Biochemist: Which surface of the target does the binder cover?

Structural biologist: A patch of strands and loops, with charged side chains around a few hydrophobic ones. The target is an ArnR1-like winged helix-turn-helix domain-containing protein from a Candidatus Woesearchaeota archaeon, and the binder is a nanobody. Every structure and binding effect here is a computational prediction, with no measurement behind it.

Biochemist: The target sequence is: MISDVAYLTRSEKKKQILQILEKPKTPTQISKLLKMHRSSASKILLQMEKKQFVKCLNPDDKMARYYQATEKGLKVLKELEEIEK

Our first reference, the starting nanobody, is: QVQLQESGGGLVQPGGSLRLSCAASGSTSSIEYMGWYRQPPGKQREWVATINRLLDAVYADSVKGRFAISRDNAKNTVYLQMNDLKPEDTAVYYCNAHGGRSRSWGQGTQVTVSS

Computed backbone of the complex, before any changes:
């Protein structure tokens, strides 16, 4: 079992995803902003949702899913940023 | 458990407006997101809009610019203002609430847009 901060330090992409998800975004929007494959963004979002760092706002939709950082996710991001100063 | 009760549906002419309401009761402290889905005649239920506790809202493309979702956290009530209504907006509209792993649905309210 790893700490929430360590979980984020192990992946620059997870940190970057949290940084841009204060407002909701789709995997397509995330992939364009972070210059990554959409499938990679989707996979990472599912992993982070399982850890409760992000949440899908429209989980019953079959087309485009919007994700947003949770209060937990933003709090852990703030803790990480304080450590990295 | 969370119980959801929709209201405000009805018959309206094209170009008209309706405002739907959905009041949540029961174990409402766990609700993070509230939203609206709709089921047009003969079609699958489709997402319309979602709003979080901080009042950040997202919309399906088909309703952007015409529909506005809002939320009164003190009343645990979500609203859907529907403007410039079109026949294709005809559907049963369902309220939805979720938080953590819990999700709840209302019984639905009929909206009919016809001449």
């Amino acid at each position: 079992m790893i700490s929430d901060v360590a979980y984020l330090t192990r992946s620059e992409k997870k940190k970057q995803i949290l940084q841009i998800l204060e407002k909701p975004k789709t995997p397509t929007q995330i992939s364009k902003l972070l210059k990554m494959h959409r499938s990679s963004a989707s996979k990472i979002l599912l992993q982070m949702e399982k850890k409760q760092f992000v949440k899908c706002l429209n989980p019953d939709d079959k087309m485009a899913r919007y994700y947003q950082a949770t209060e937990k996710g933003l709090k852990v991001l703030k803790e990480l940023e304080e450590i990295e100063k | 458990q969370v119980q959801l009760q929709e209201s405000g549906g009805g018959l309206v002419q094209p170009g008209g407006s309706l405002r739907l309401s959905c009041a949540a009761s029961g174990s409402t402290s766990s609700i993070e997101y509230m939203g609206w889905y709709r089921q047009p005649p003969g079609k699958q239920r489709e997402w319309v809009a979602t709003i979080n506790r901080l009042l950040d809202a997202v919309y399906a493309d088909s309703v952007k610019g015409r529909f506005a979702i809002s939320r009164d956290n003190a009343k645990n009530t979500v609203y859907l203002q529907m403007n410039d209504l079109k026949p294709e907006d005809t559907a049963v509209y369902y309220c939805n609430a979720h938080g953590g792993r819990s999700r709840s649905w209302g019984q639905g309210t009929q909206v009919t847009v016809s001449s």

I number each chain sequentially, without an antibody scheme, and all mutations are in the binder. Take T50I/R103W. In CDR2, Thr50 packs against target Leu57 and hydrogen-bonds to its backbone; in CDR3, Arg103 touches target Pro59 and forms a salt bridge with Asp60. True or false: this variant strengthens binding.

Structural biologist: False; predicted binding weakens, and no reliable pose emerges. Both mutations remove a polar partner for the target, so either could be responsible.

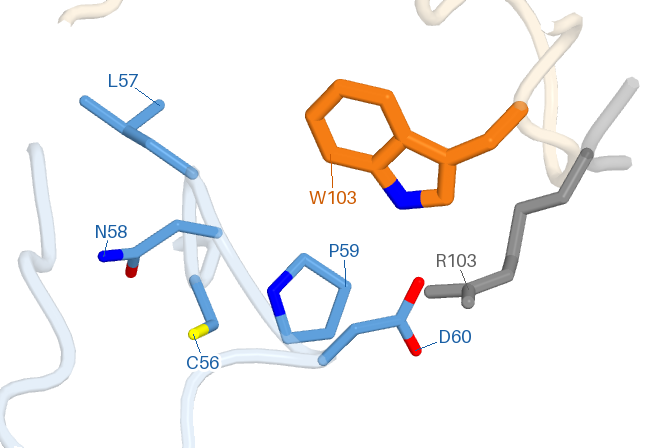
R103W near target Pro59 and Asp60, with the old side chain gray, the new one orange and target residues blue. In every panel, a dashed line is a polar contact in that particular model; the text counts only contacts that most of the models share.

Biochemist: T50V/N52V changes Thr50 again, along with CDR2's Asn52, which hydrogen-bonds to target Gln68. Does it reduce affinity?

Structural biologist: Yes, predicted affinity falls, and the placement is uncertain. Valine mimics threonine's shape, but its side chain cannot supply either hydrogen bond.

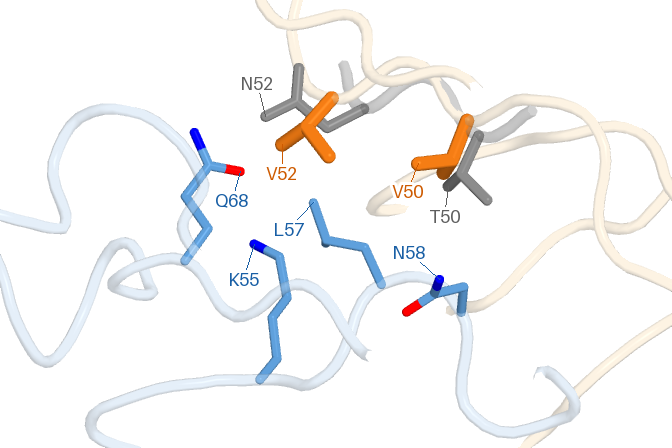
T50V/N52V with target Lys55, Leu57, Asn58 and Gln68.

Biochemist: Glu32 in CDR1 only grazes target Lys55, while Val58 in CDR2 rests against target Pro24 and Tyr66. Can I order E32L/V58S without worrying about losing binding?

Structural biologist: No, binding is expected to drop, with no dependable pose. Small, polar serine may cover those two rings poorly, though E32L could contribute.

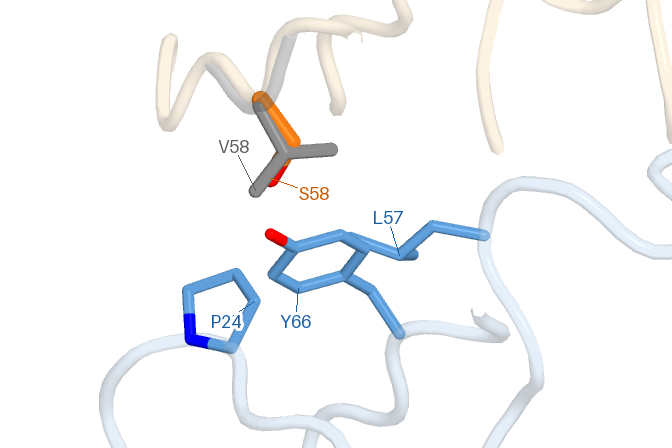
V58S overlaid on the reference pose, beside target Pro24, Leu57 and Tyr66.

Biochemist: Tyr33 in CDR1 lies against target Lys55 and Leu57, and Asn52 bonds to Gln68. True or false: Y33D/N52L strengthens binding.

Structural biologist: False; modelled binding gets weaker and the pose is unresolved. Aspartate would put a charge beside the target's leucine, while the binder's new leucine lacks asparagine's amide. Both are plausible costs.

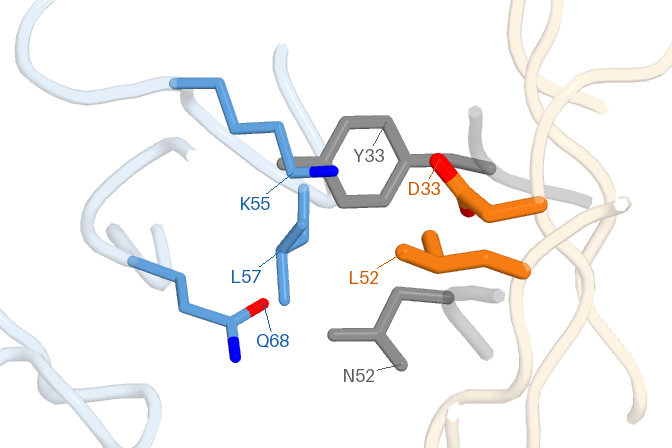
Y33D/N52L with target Lys55, Leu57 and Gln68.

Biochemist: N52M/G100W replaces that same asparagine and CDR3's Gly100, whose backbone hydrogen-bonds to target Lys55. Does it reduce affinity?

Structural biologist: Yes, in the prediction, which finds no convincing arrangement. The missing amide or the bulky tryptophan might be the cause; I cannot separate them.

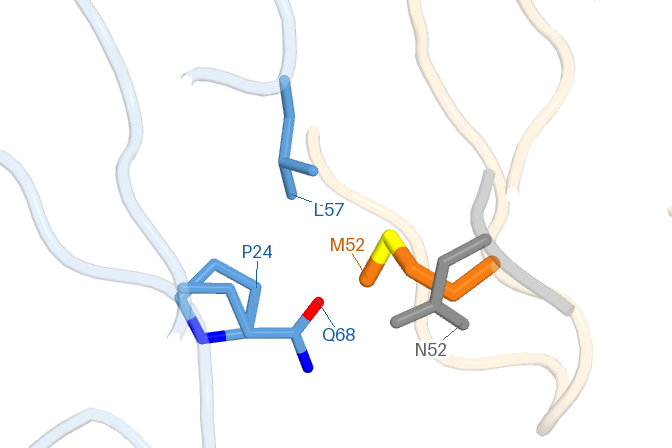
N52M with target Pro24, Leu57 and Gln68.

Biochemist: Arg101 in CDR3 has no consistent contact with the target. Can I order R101K without losing binding?

Structural biologist: Yes, predicted binding holds about steady. Lysine keeps the charge and likewise finds no lasting partner. Binder Val58 picks up contact with target Leu57, without evident benefit, so the reference stays.

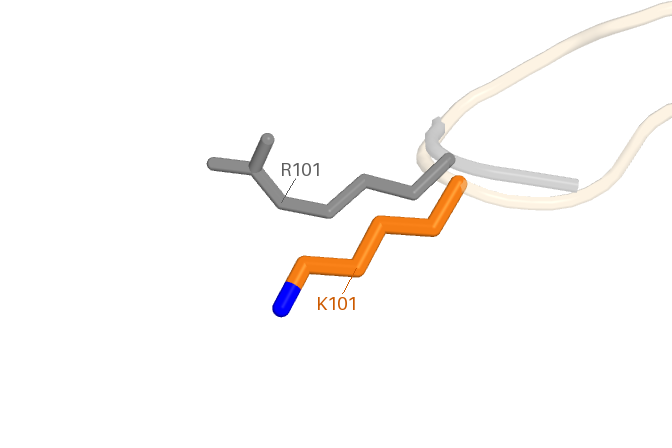
R101K with the earlier binder overlaid on the new pose, and no target residue near enough to draw.

Biochemist: Asp56 in CDR2 forms a salt bridge with target Lys23 and a hydrogen bond with Gln68; Val58 covers Pro24 and Tyr66. True or false: D56E/V58I strengthens binding.

Structural biologist: False; computed binding weakens, without a trustworthy pose. Each mutation preserves the chemistry and adds just one carbon, suggesting that at least one position is sensitive to size.

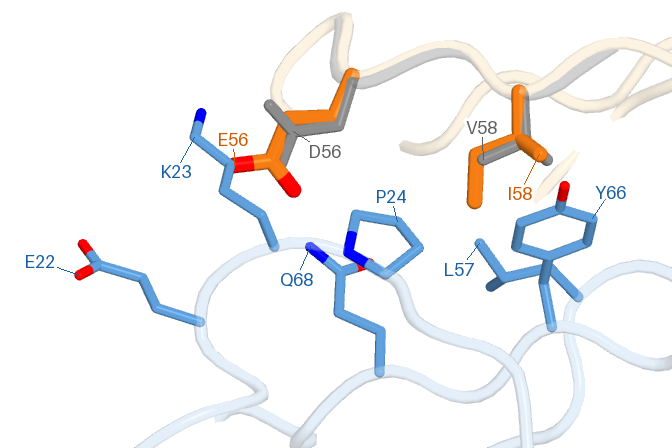
D56E/V58I overlaid on the reference pose, near target Lys23, Pro24, Tyr66 and Gln68.

Biochemist: Does T50I alone, at the threonine that bonds to target Leu57's backbone, reduce affinity?

Structural biologist: Yes, predicted affinity drops and the pose becomes uncertain. This mutation is therefore harmful by itself in the model. I infer that the site prefers a compact side chain with a hydroxyl, which would also fit the valine variant.

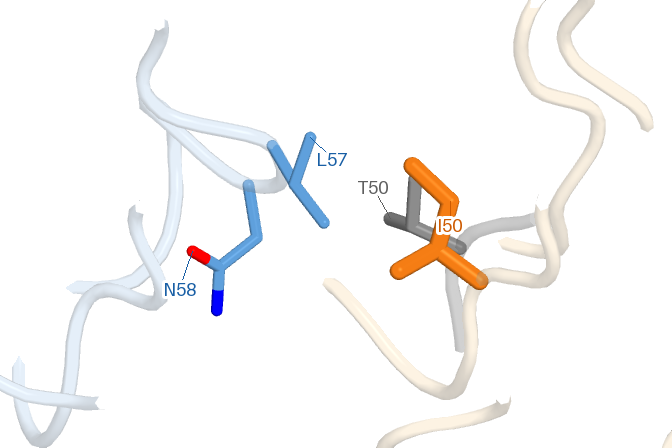
T50I beside target Leu57 and Asn58.

Biochemist: Tyr33 contacts target Lys55 and Leu57, and His98 in CDR3 contacts target Pro59. Can I safely order Y33V/H98Q?

Structural biologist: Yes, binding should be about the same by prediction. Val33 keeps both contacts, while Gln98 retains Pro59 and hydrogen-bonds to Leu57's backbone. A ring at 33 seems dispensable, unless the new bond offsets its loss. The reference is unchanged.

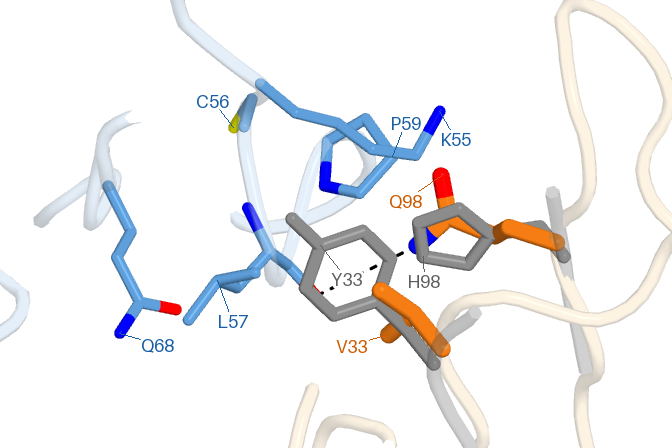
Y33V/H98Q with target Lys55, Leu57 and Pro59.

Biochemist: T50W/H98Y changes the threonine on target Leu57 and the histidine on Pro59. True or false: it strengthens binding.

Structural biologist: False; predicted binding is weaker, with no settled pose. Tryptophan may crowd position 50, as well as removing its hydroxyl, but the tyrosine's share is unknown.

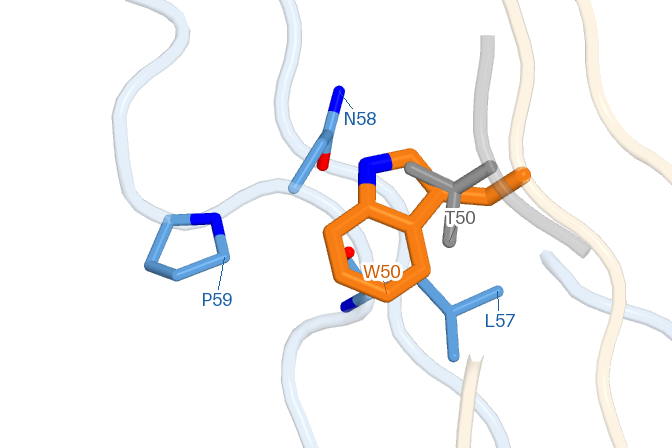
T50W near target Leu57, Asn58 and Pro59.

Biochemist: Y33W/G100L changes the tyrosine on target Lys55 and Leu57, plus the glycine whose backbone bonds to Lys55. Does it reduce affinity?

Structural biologist: No, it raises predicted affinity and becomes the reference. Trp33 keeps both contacts, reaches target Thr70 and hydrogen-bonds to Gln68. Leu100 packs against target Gln52 and Thr70. Binder Glu32 now touches target Glu71 and bonds to its backbone, despite their like charges. Broader coverage probably helps, though neither mutation can claim sole credit.

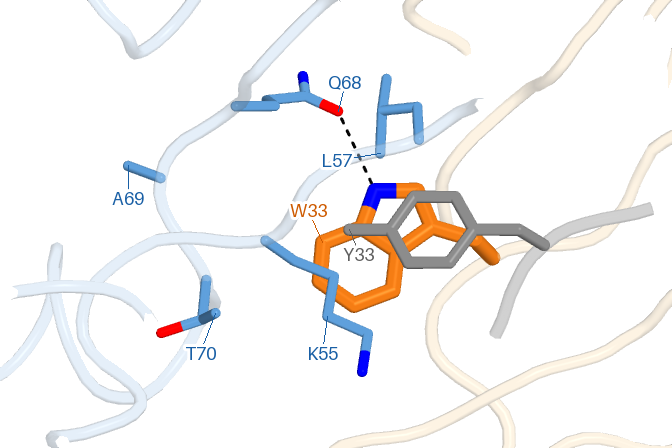
Y33W with target Lys55, Leu57, Gln68 and Thr70.

Biochemist: Val58 sits on target Pro24 and Tyr66, and Leu100 on Gln52 and Thr70. Can I order V58M/L100P without losing binding?

Structural biologist: No, expect a large drop in modelled binding, and no reliable pose. Proline restricts the loop and lacks a backbone NH, while methionine may overfill valine's space. Either could disrupt the fit.

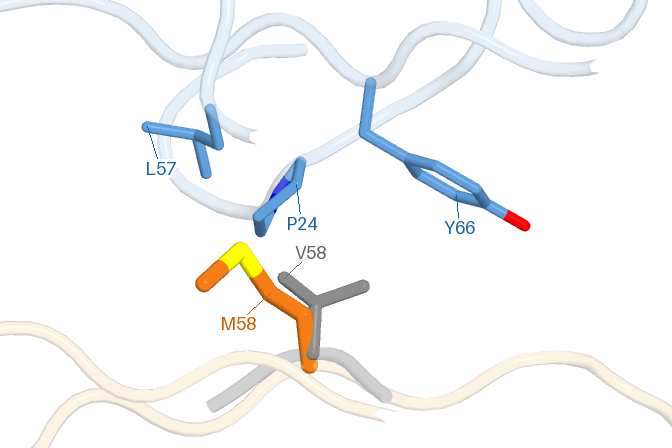
V58M beside target Pro24, Leu57 and Tyr66.

Biochemist: In this reference, Thr50 simply packs against target Leu57, and Asp56 touches and pairs with Lys23. True or false: T50A/D56L strengthens binding.

Structural biologist: False; predicted binding is much weaker, and the placement is doubtful. Alanine offers less packing surface and leucine cannot make the salt bridge, so both may cost something.

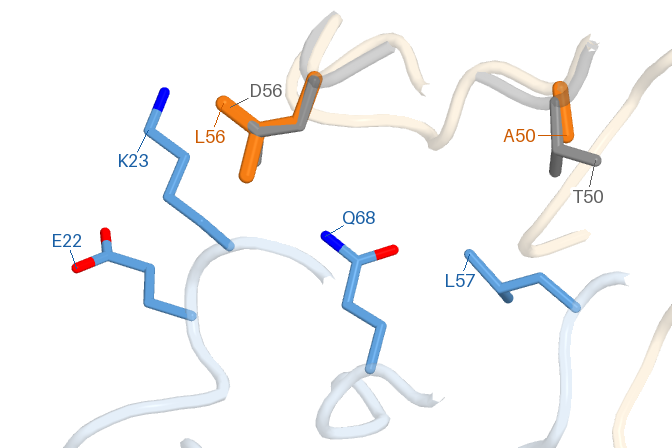
T50A/D56L overlaid on the reference pose, with target Glu22, Lys23, Leu57 and Gln68.

Biochemist: His98 now lies against target Lys55. Does H98M reduce affinity?

Structural biologist: No, predicted affinity rises greatly, making this the reference. Met98 contacts both Lys55 and Leu57. Its flexible, nonpolar chain probably fits the lysine's hydrocarbon stem and the leucine better than histidine's polar ring does. As a lone mutation, it earns the credit.

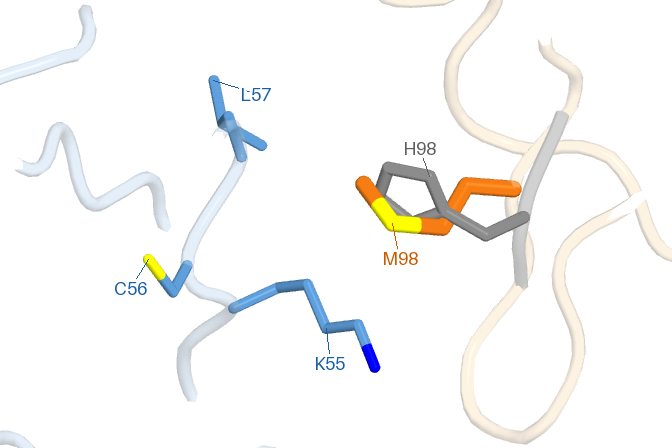
H98M with target Lys55, Cys56 and Leu57.

Biochemist: Thr28 in CDR1 has no persistent target contact, and Gly99 in CDR3 just brushes target Lys55. Can I order T28V/G99T without losing binding?

Structural biologist: Yes, binding is predicted to improve, and both mutations join the reference. Val28 still has no stable partner and Thr99 only skims Lys55, so the contacts do not explain the gain.

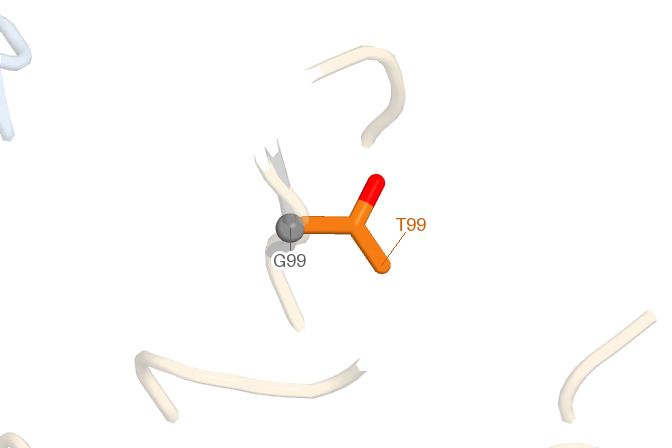
G99T, with no target residue near enough to draw.

Biochemist: Asp56 pairs with target Lys23, close to the like-charged Glu22. Leu100 contacts target Gln52 and Thr70 and bonds to Lys55 through its backbone. True or false: D56E/L100H strengthens binding.

Structural biologist: False; computed binding is far weaker. Glu56 keeps the salt bridge and His100 the packing, but the backbone bond to Lys55 passes to binder Thr99. Binder Arg101 meets Gln52, Arg103 switches from target Asp60 to Glu49, and Asn52 loses Gln68. This suggests a less favorable seating, which either mutation could cause.

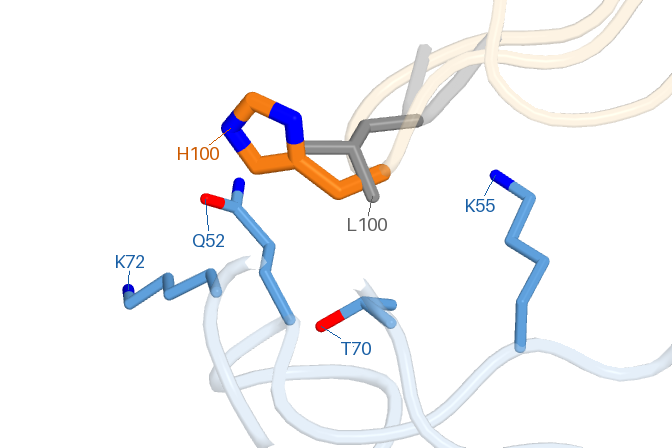
L100H with target Gln52, Lys55, Thr70 and Lys72.

Biochemist: Asn52 currently packs against target Gln68. Does N52S reduce affinity?

Structural biologist: Yes, predicted affinity declines. Serine hardly reaches Gln68; binder Glu32 loses target Glu71, and Trp33 loses Thr70. Binder Trp47, Thr50 and Asp56 gain contacts with target Asp61, Leu57's backbone and Pro24, respectively, without compensating. Asparagine's reach and polarity together may steady this region, consistent with the earlier hydrophobic replacements.

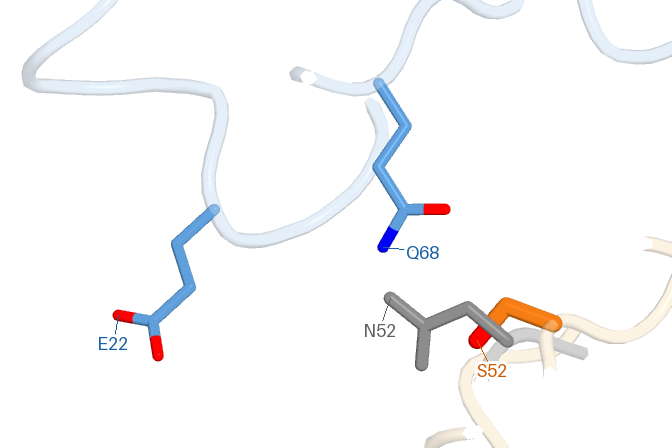
N52S with target Glu22 and Gln68.

Biochemist: Next to Asn52 on target Gln68, CDR2's Arg53 packs against target Glu71 and forms a salt bridge with it. Can I safely order N52I/R53I?

Structural biologist: No, predicted binding drops sharply, leaving no credible pose. Two nonpolar side chains would face polar partners, and the salt bridge cannot form. Arginine's own contribution is not isolated.

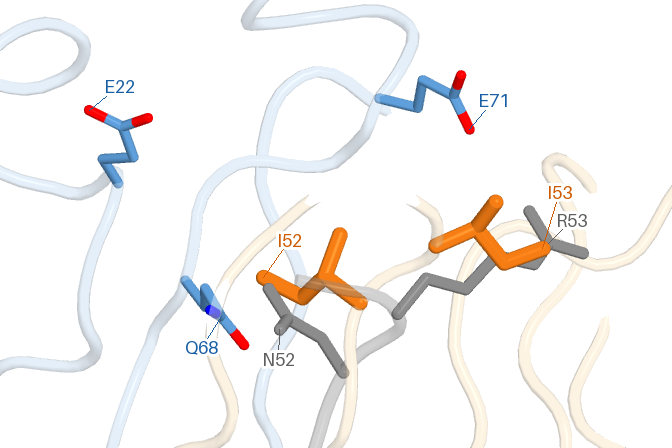
N52I/R53I with target Glu22, Gln68 and Glu71.

Biochemist: Glu32 touches target Glu71 and bonds to its backbone, while CDR2's Leu54 grazes target Glu22. True or false: E32Y/L54I strengthens binding.

Structural biologist: False; modelled binding is much weaker. Tyr32 still touches Glu71 but loses the hydrogen bond, and Ile54 has no regular contact. That bond may be worth more than relieving the charge repulsion, although branching at 54 could also disturb the loop.

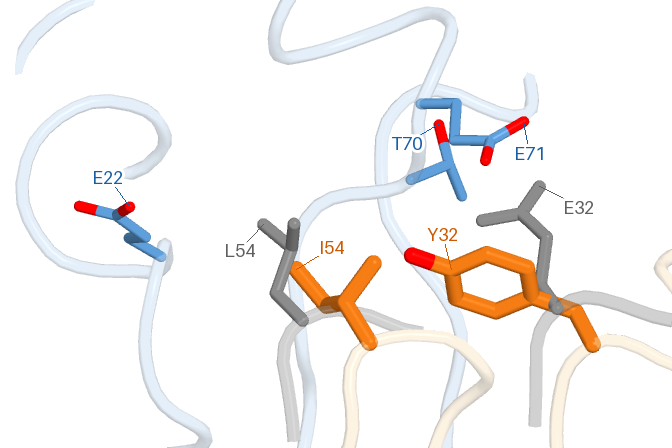
E32Y/L54I with target Glu22, Thr70 and Glu71.

Biochemist: Which design is best overall?

Structural biologist: The one carrying T28V/Y33W/H98M/G99T/G100L. Its interface is confidently modelled, and its predicted binding is far better than the start's. Its sequence is: QVQLQESGGGLVQPGGSLRLSCAASGSVSSIEWMGWYRQPPGKQREWVATINRLLDAVYADSVKGRFAISRDNAKNTVYLQMNDLKPEDTAVYYCNAMTLRSRSWGQGTQVTVSS

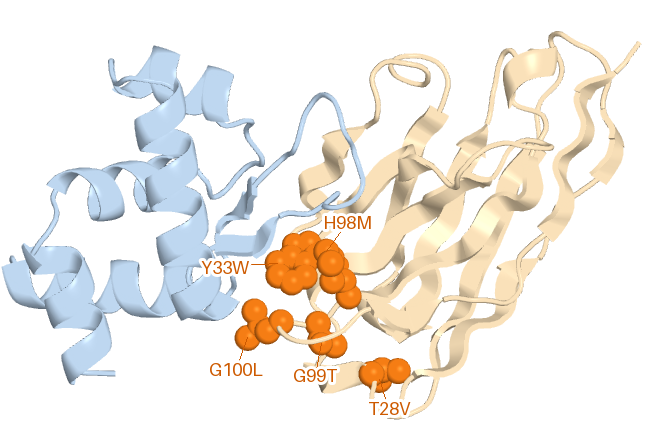
The final complex, with the target pale blue, the binder pale orange and side chains that differ from the start as orange spheres.

Biochemist: So what does this target want from a binder?

Structural biologist: The predictions favor nonpolar coverage of target Lys55, Leu57 and Thr70, supplied by binder Trp33, Met98 and Leu100, with Met98 the clearest single gain. They favor compact Thr50 against target Leu57, Asn52 against Gln68, and Val58 against Pro24 and Tyr66, with framework Trp47 covering target Asn58 and Tyr66.

Around that center, the best model pairs binder Asp56 with target Lys23, Arg53 with Glu71 and Arg103 with Asp60, while Glu32 bonds to Glu71's backbone. Val28 and Thr99 help as a pair, for unclear reasons.

The predictions argue against isoleucine at 50 and serine at 52, each tested alone. Less certainly, because the mutations came in pairs, they discourage other replacements at 50, hydrophobic residues at 52, resizing 56 or 58, removing those charged side chains, and proline, histidine or tryptophan at 100.